The target is the retrovirus-related Pol polyprotein from transposon TNT 1-94, from *Cajanus cajan*.

Target sequence: MASAPKKLFIPQTFSSPISSKLSDDNFLMWRQQVESTIRGYRLQKHILGETHVPPRYKTDEEEAKWVLSAEYENFYQQDNLLKSWLLESMEPQFKVRMVGYEWCHQMWRNLETYFASQTKAHVKQLKIQLRGIKKTIAINQYLLEIKKIVDTLAVIGSPLDTTEHIDTIFDGLPEEYDPFVTSVLTRTED

Starting binder: EEDEEEDERELLRELSPEDREAFLAIADYLEKYLDYFRRYNGDDNYDPSEKTVRVLYELIENEE

Every structure here was computed, and every statement about binding is a computational prediction, not a measurement.

## Round 1

The substitutions were D19->Q/A22->T/S49->A. On the binder's first helix, D19 hydrogen-bonded to and packed on target Y177, while A22 packed on target I139. S49, on the second helix, packed on target I166.

The predicted consequence for complex formation was a gain over the starting design, so all three substitutions were carried forward. Q19 packed on target Y177 and F180, and T22 kept I139 while adding a hydrogen bond to Y177. A49 made only slight contact, and binder E8 lost its salt bridge with target R187. One plausible reason is that T22 could offer both a methyl group and a hydroxyl, where alanine had only the methyl.

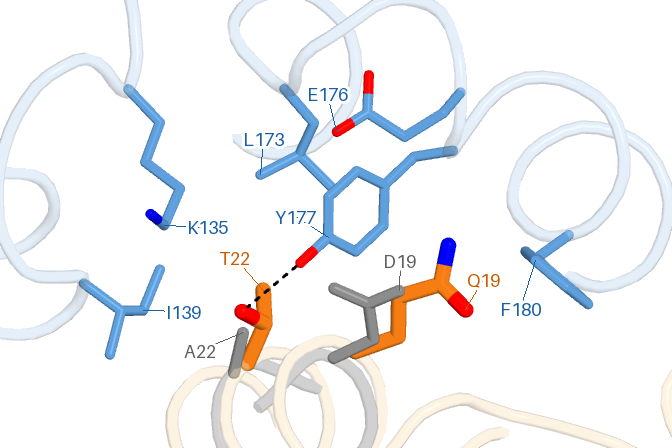
Close-up of D19->Q and A22->T on the binder (old side chains gray, new ones orange) beside target residues including I139, Y177 and F180 (blue). In every panel, a dashed line is a polar contact in that particular model; the text goes by what most predictions agree on, which may be fewer bonds.

## Round 2

Next came L12->I/L56->Y/E58->K. L12, in the loop before the first helix, packed on target F180 and S183. L56, on the second helix, packed on target F170 and V184. E58 had no steady contact.

The combination appeared detrimental to predicted binding, and the current lead stayed in place. The modelled pose shifted: I12 only grazed F180, Y56 lost its steady contacts, and K58 made none. Binder E8 regained its salt bridge with target R187, evidently without making up the difference. Tyrosine's added polarity may have suited the nonpolar surface around F170 and V184 poorly.

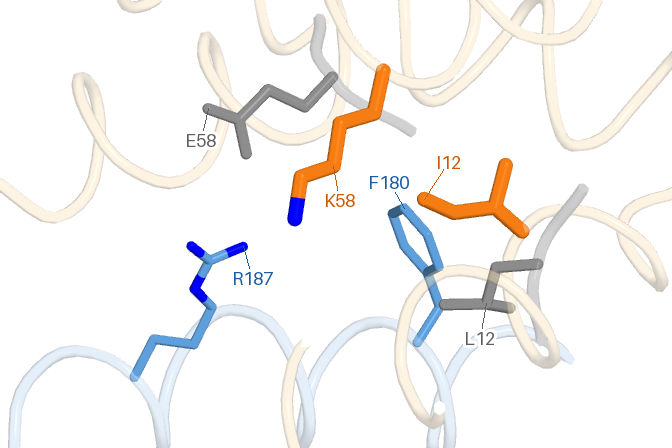
Close-up of L12->I and E58->K, with the old binder laid onto the new pose, near target F180 and R187.

## Round 3

This round tested L11->R/F37->W/L56->F. Neither L11 in the loop nor F37 on the first helix had steady contact in the current lead; L56 again packed on target F170 and V184.

Versus the current lead, this variant was probably the weaker binder, so it was set aside. Yet F56 kept both contacts and added target F180, and neighboring L59 gained contacts too. R11 touched nothing steadily, and W37 only brushed target P159. Binder I26 and T52 both lost F170, perhaps because the bulkier phenylalanine crowded them out, but the contacts don't settle the matter.

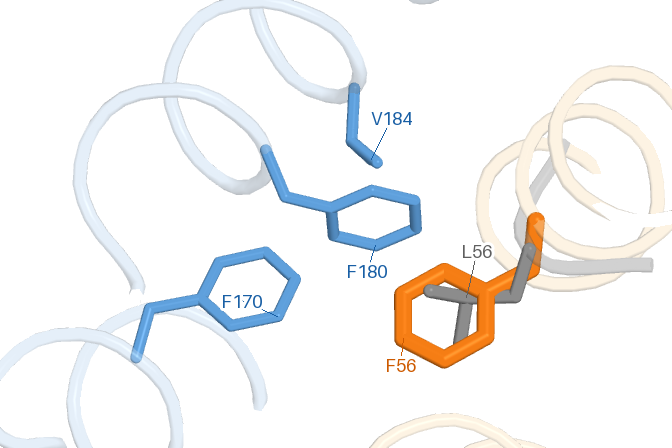
Close-up of L56->F on the binder beside target F170, F180 and V184.

## Round 4

I26->M/Y29->F changed two neighbors on the first helix. I26 packed on target I169, F170 and L173. Y29 packed on target L143, K147, H165 and I169, and hydrogen-bonded to H165.

Predicted affinity declined, and the current lead was kept. M26 and F29 preserved all the packing of the residues they replaced; what disappeared was the hydrogen bond to H165. The likely reason is that phenylalanine has tyrosine's ring but not its hydroxyl, although a contribution from M26 can't be excluded.

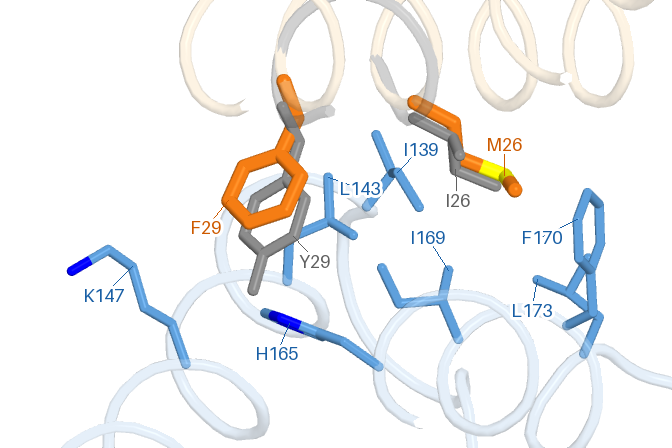
Close-up of I26->M and Y29->F on the binder beside target L143, K147, H165, I169, F170 and L173.

## Round 5

The substitutions were L15->P/L30->V/T52->Q. L15, in the loop, packed on target F180; L30, on the first helix, packed on target I166; and T52, on the second, packed on target I166 and F170.

The modelled interaction with the target was weakened relative to the current lead, which remained unchanged. P15 and V30 kept their predecessors' contacts. Q52 kept I166 but exchanged F170 for target V184 and T188, and I26 also lost F170. The larger, more polar glutamine may have fitted less well beside F170, though any of the three could have contributed.

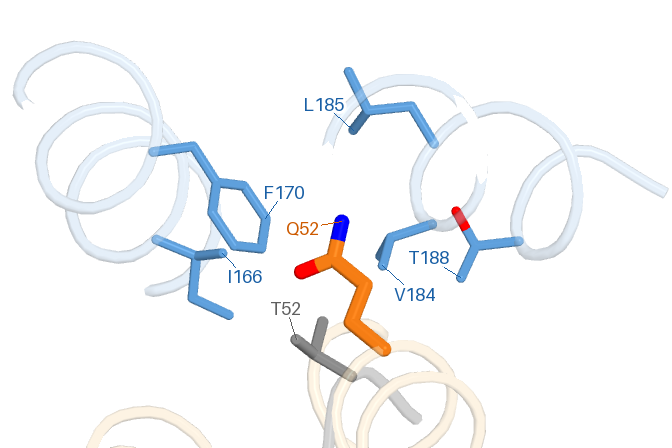
Close-up of T52->Q on the binder beside target I166, F170, V184 and T188.

## Round 6

R9->Y/L30->F/D47->S came next. L30 packed on target I166. R9, in the loop, and D47, on the second helix, had no steady contact.

Relative to the current lead, the set seemed to leave predicted complex formation about unaffected, and it was not adopted. F30 spread across target H165, I166 and I169, while Y9 and S47 still touched nothing steadily. L12 lost its packing on F180. Exchanging one nonpolar side chain for another at position 30 probably preserved the character of that contact.

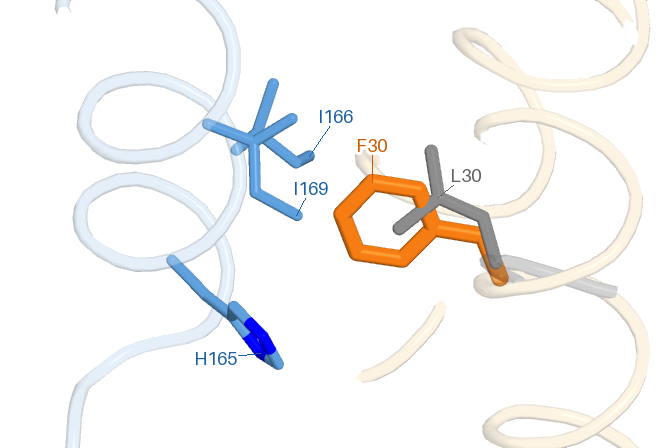
Close-up of L30->F on the binder beside target H165, I166 and I169.

## Round 7

This round combined L12->A/L56->I/E58->G. L12 packed on target F180 and S183, L56 on target F170 and V184, and E58 on nothing steady.

The predicted consequence for complex formation was roughly no difference, and the current lead stayed as it was. A12 only skimmed F180, I56 kept V184 but not F170, and G58 made no steady contact. Meanwhile binder F23 gained target L173 and V181. Those new nonpolar contacts may have offset the smaller side chains' losses.

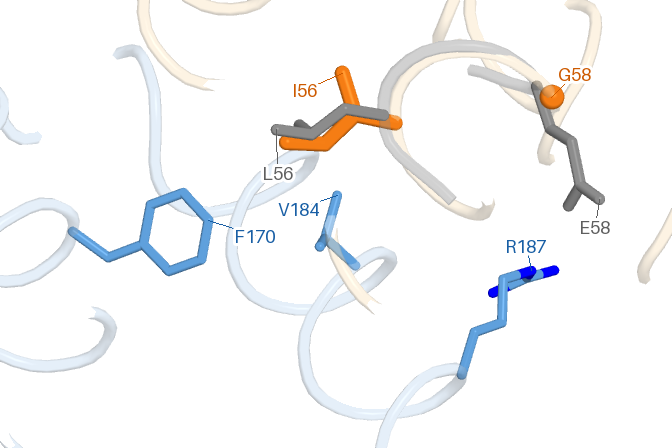
Close-up of L56->I and E58->G on the binder near target F170, V184 and R187.

## Round 8

Q19->E/I26->E placed two acids on the first helix. Q19 packed on target Y177 and F180; I26 packed on target I169, F170 and L173.

The pair appeared strongly detrimental to predicted binding, so the current lead stood. The model adopted a different pose. E26 formed a salt bridge with target K135 and a hydrogen bond to the backbone of I139, while E19 lost steady contact. The new polar contacts evidently did not compensate. A charged side chain probably could not replace isoleucine against the nonpolar I169, F170 and L173.

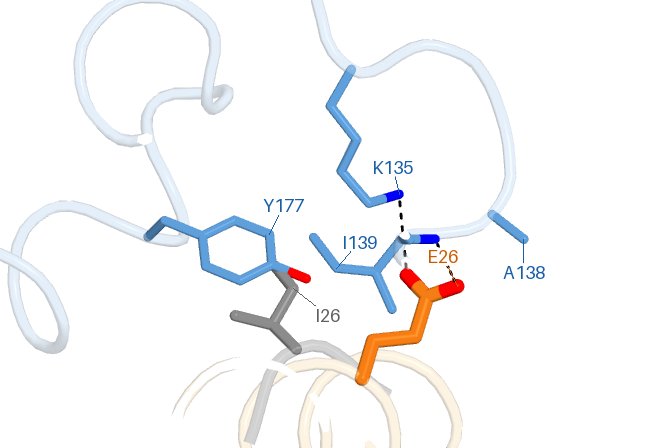
Close-up of I26->E, with the old binder laid onto the new pose, near target K135, I139 and Y177.

## Round 9

Here the substitutions were E14->D/Y29->L. E14, in the loop, lightly touched target F180. Y29 packed on target L143, K147, H165 and I169, with a hydrogen bond to H165.

Versus the current lead, this variant was probably a much weaker binder, and it was not carried forward. D14 lost its light contact, and L29 kept only L143. Leucine lacks both the aromatic ring and the hydroxyl of tyrosine, which likely explains much of the lost contact.

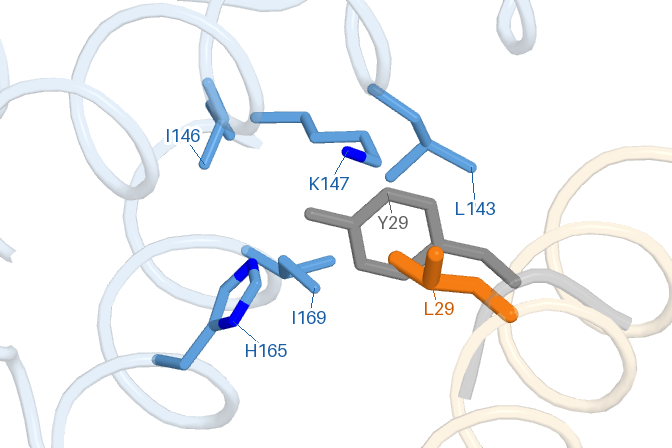
Close-up of Y29->L on the binder beside target L143, K147, H165 and I169.

## Round 10

Y33->F/L56->F joined a first-helix change to one already seen on the second. Y33 packed on target K147 and H165 and hydrogen-bonded to target D151; L56 packed on target F170 and V184.

Predicted affinity declined sharply, leaving the current lead in place. F33 packed on target T162 and H165 but lost K147 and the D151 hydrogen bond. F56 again added F180. Phenylalanine cannot hydrogen-bond through its side chain, so D151 probably lost a polar partner. L56->F had also been part of a weaker variant in Round 3, so the blame may be shared.

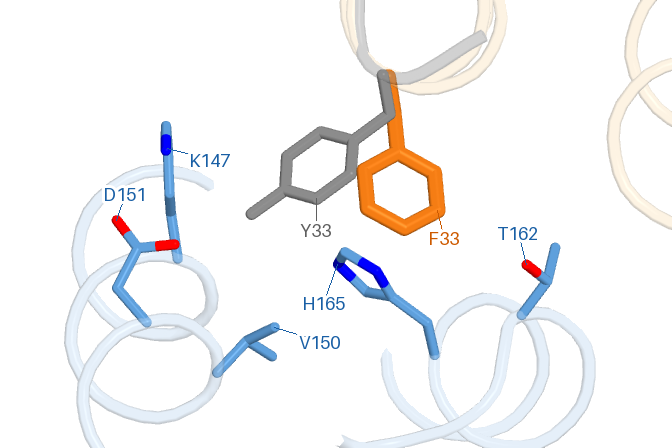
Close-up of Y33->F on the binder beside target K147, D151, T162 and H165.

## Round 11

The substitutions were E4->D/D47->E/P48->L. E4, near the binder's start, and D47 had no steady contact. P48, on the second helix, lightly touched target T162, T163 and I166.

The modelled interaction with the target was strengthened, and all three substitutions entered the current lead. L48 packed firmly on T163 and I166, while D4 and E47 remained without steady contact. Elsewhere, binder Y36 gained target A154, F37 gained H165 and Y40 gained P159. Leucine's larger nonpolar side chain may have helped at position 48, but the three changes were not separated.

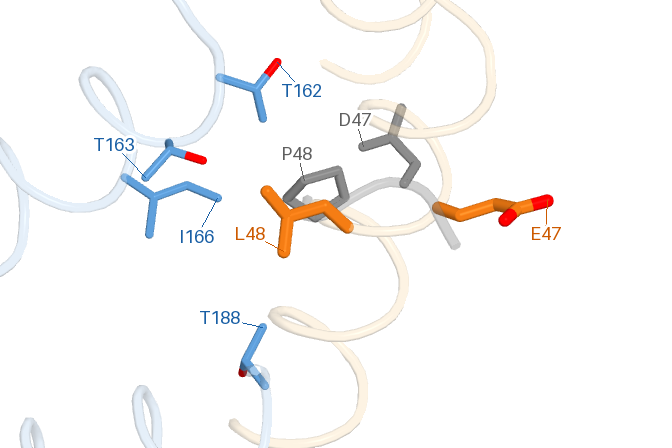
Close-up of D47->E and P48->L on the binder near target T162, T163, I166 and T188.

## Round 12

E14->W/F23->Y was tried on the new lead. E14 lightly touched target F180; F23, on the first helix, packed on target F170, Y177 and F180.

Relative to the current lead, the pair seemed to strongly disfavor predicted complex formation, and it was rejected. W14 made no steady contact. Y23 kept Y177 and F180 but lost F170, as did binder L56, although L59 gained several contacts. The added hydroxyl may have made position 23 less suited to nonpolar F170; the role of W14 remains unclear.

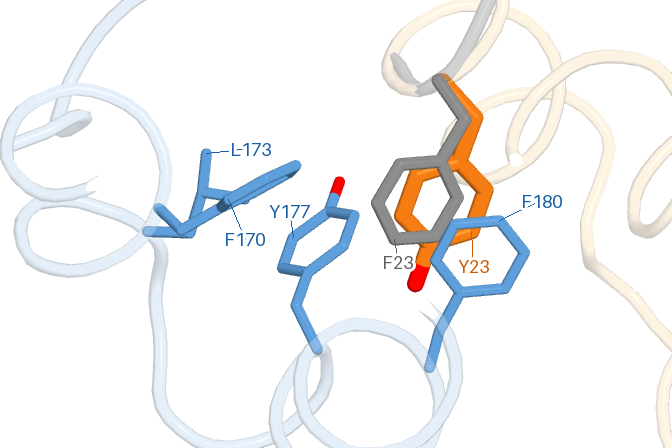
Close-up of F23->Y on the binder beside target F170, L173, Y177 and F180.

## Round 13

F23->Y returned within L12->F/R13->A/F23->Y. L12 packed on target P179, R13 in the loop lightly touched target F180, and F23 made the contacts described in Round 12.

The predicted consequence for complex formation was a loss, and the current lead was retained. F12 moved to F180, A13 touched nothing steadily, and Y23 again lost F170. Binder E8 gained polar contacts with target S183 and R187, but N41 lost its hydrogen bond to the backbone of target L160. The same polarity mismatch at position 23 is a reasonable suspect, not an isolated cause.

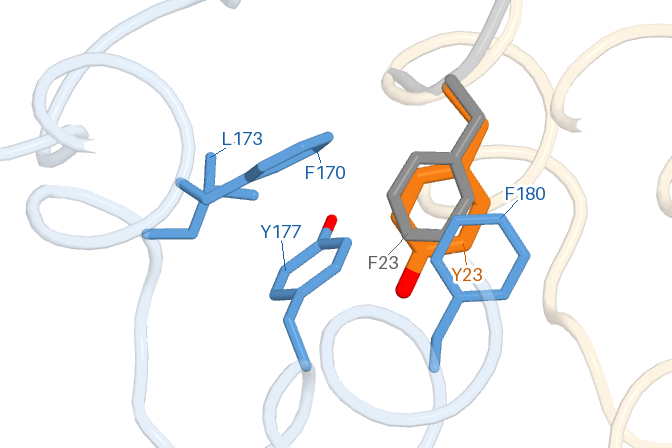
Close-up of F23->Y in the L12->F/R13->A/F23->Y variant, beside target F170, L173, Y177 and F180.

## Round 14

The substitutions were R13->Y/L30->D/L59->V. R13 lightly touched target F180, L30 packed on target I166, and L59, on the second helix, packed on F180.

The combination appeared strongly detrimental to predicted binding, and the current lead remained. The model gave no placement reliable enough to describe new contacts. A plausible contributor is D30, which would put a negative charge where leucine had met nonpolar I166.

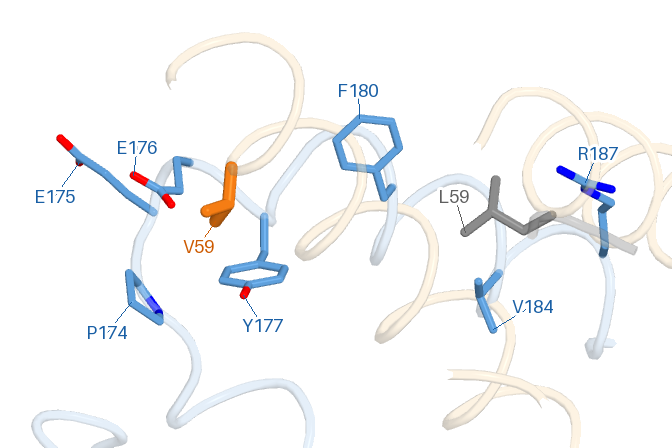
Close-up of L59->V, with the variant laid onto the earlier design's pose, near target Y177, F180, V184 and R187.

## Round 15

L12->A/K51->R/L56->G followed. L12 packed on target P179, K51 on target T188, and L56 on target F170 and V184; the last two sit on the second helix.

Versus the current lead, the variant was probably a far weaker binder, so nothing was carried forward. None of the three new residues made steady contact, and binder Y36, F37 and N41 lost contacts as well. Glycine has no side chain to fill leucine's place against F170 and V184, a likely part of the problem.

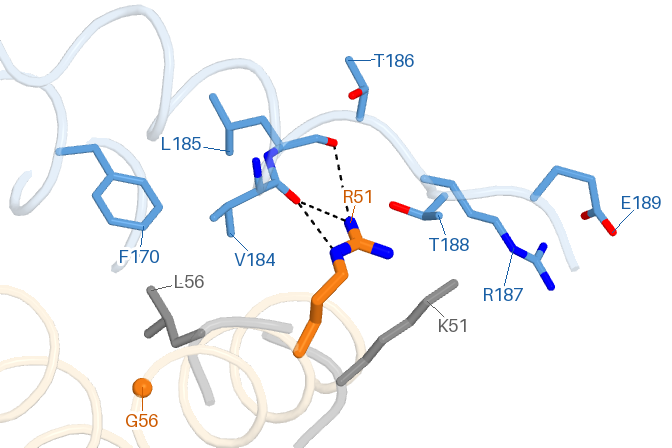
Close-up of K51->R and L56->G on the binder near target F170, V184, R187 and T188.

## Round 16

This round tried T22->R/L48->F/L59->M. T22 packed on target I139 and Y177 and hydrogen-bonded to Y177; L48 packed on target T163 and I166; L59 packed on target F180.

Predicted affinity held about steady, and the current lead was not replaced. R22 lost the hydrogen bond but added target L173. F48 exchanged T163 for T188, and M59 added V184. The carbon-rich stretch of arginine's side chain may have sustained the packing at position 22.

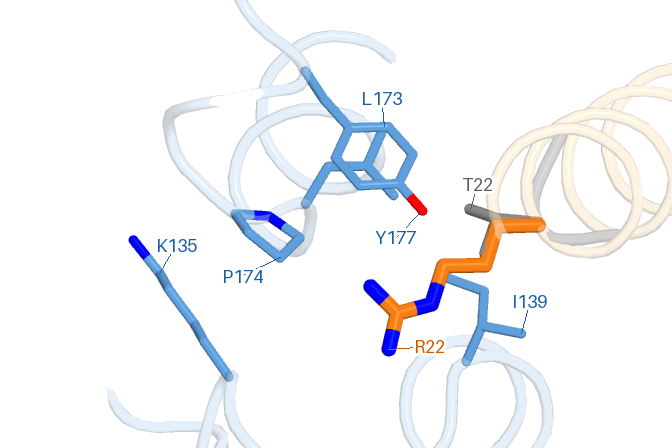
Close-up of T22->R on the binder beside target K135, I139, L173 and Y177.

## Round 17

The substitutions were Y33->R/V55->I. Y33 packed on target K147, V150 and H165 and hydrogen-bonded to D151. V55, on the second helix, packed on target V184 and R187.

The modelled interaction with the target was strengthened, and both substitutions were adopted. R33 formed a salt bridge with D151, despite lying near the like-charged K147. I55 kept its predecessor's contacts and added T188. The opposite charges of R33 and D151 offer a likely reason, though I55 may also have helped.

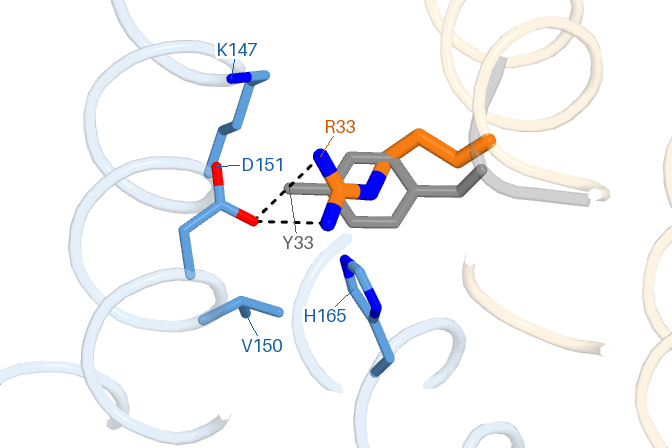
Close-up of Y33->R on the binder beside target K147, V150, D151 and H165.

## The final design

The Round 17 variant was the best overall, with predicted binding far stronger than the starting design's.

Final binder: EEDDEEDERELLRELSPEQRETFLAIADYLEKRLDYFRRYNGDDNYELAEKTVRILYELIENEE

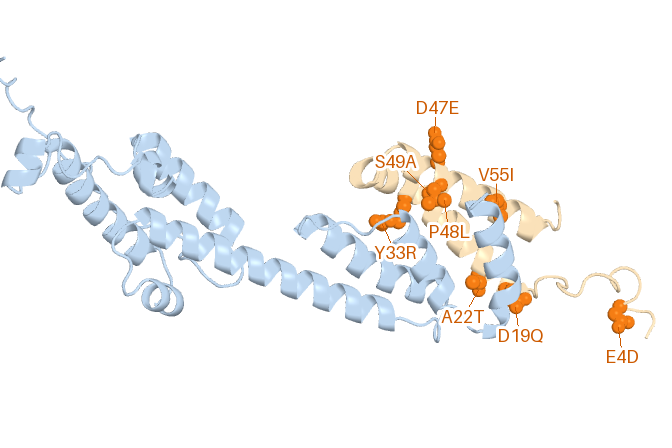
The whole final complex, with the target pale blue, the binder pale orange, and side chains that differ from the start shown as orange spheres.

## What this target wants from a binder

The predictions favor a nonpolar core on the first helix: isoleucine at 26 and phenylalanine at 23, facing target F170 and its neighbors. Acid at 26 is best avoided, and tyrosine at 23 was twice part of a weaker variant. Position 30 seems to tolerate leucine or phenylalanine, while aspartate there is a poor prospect.

Tyrosine at 29 looks valuable for both its ring and its hydrogen bond to target H165. Position 33 should offer D151 a polar or, better, positively charged partner. At 22, threonine works well, and arginine may be tolerated.

On the second helix, leucine at 48 and isoleucine at 55 belong to the best design. Leucine at 56 is the safest choice: isoleucine was tolerated in combination, whereas variants with tyrosine, phenylalanine or glycine fared worse. Because substitutions were always tested together, these preferences remain provisional. The broader lesson is that added contacts alone did not guarantee a better prediction; their chemistry had to suit the surface they met.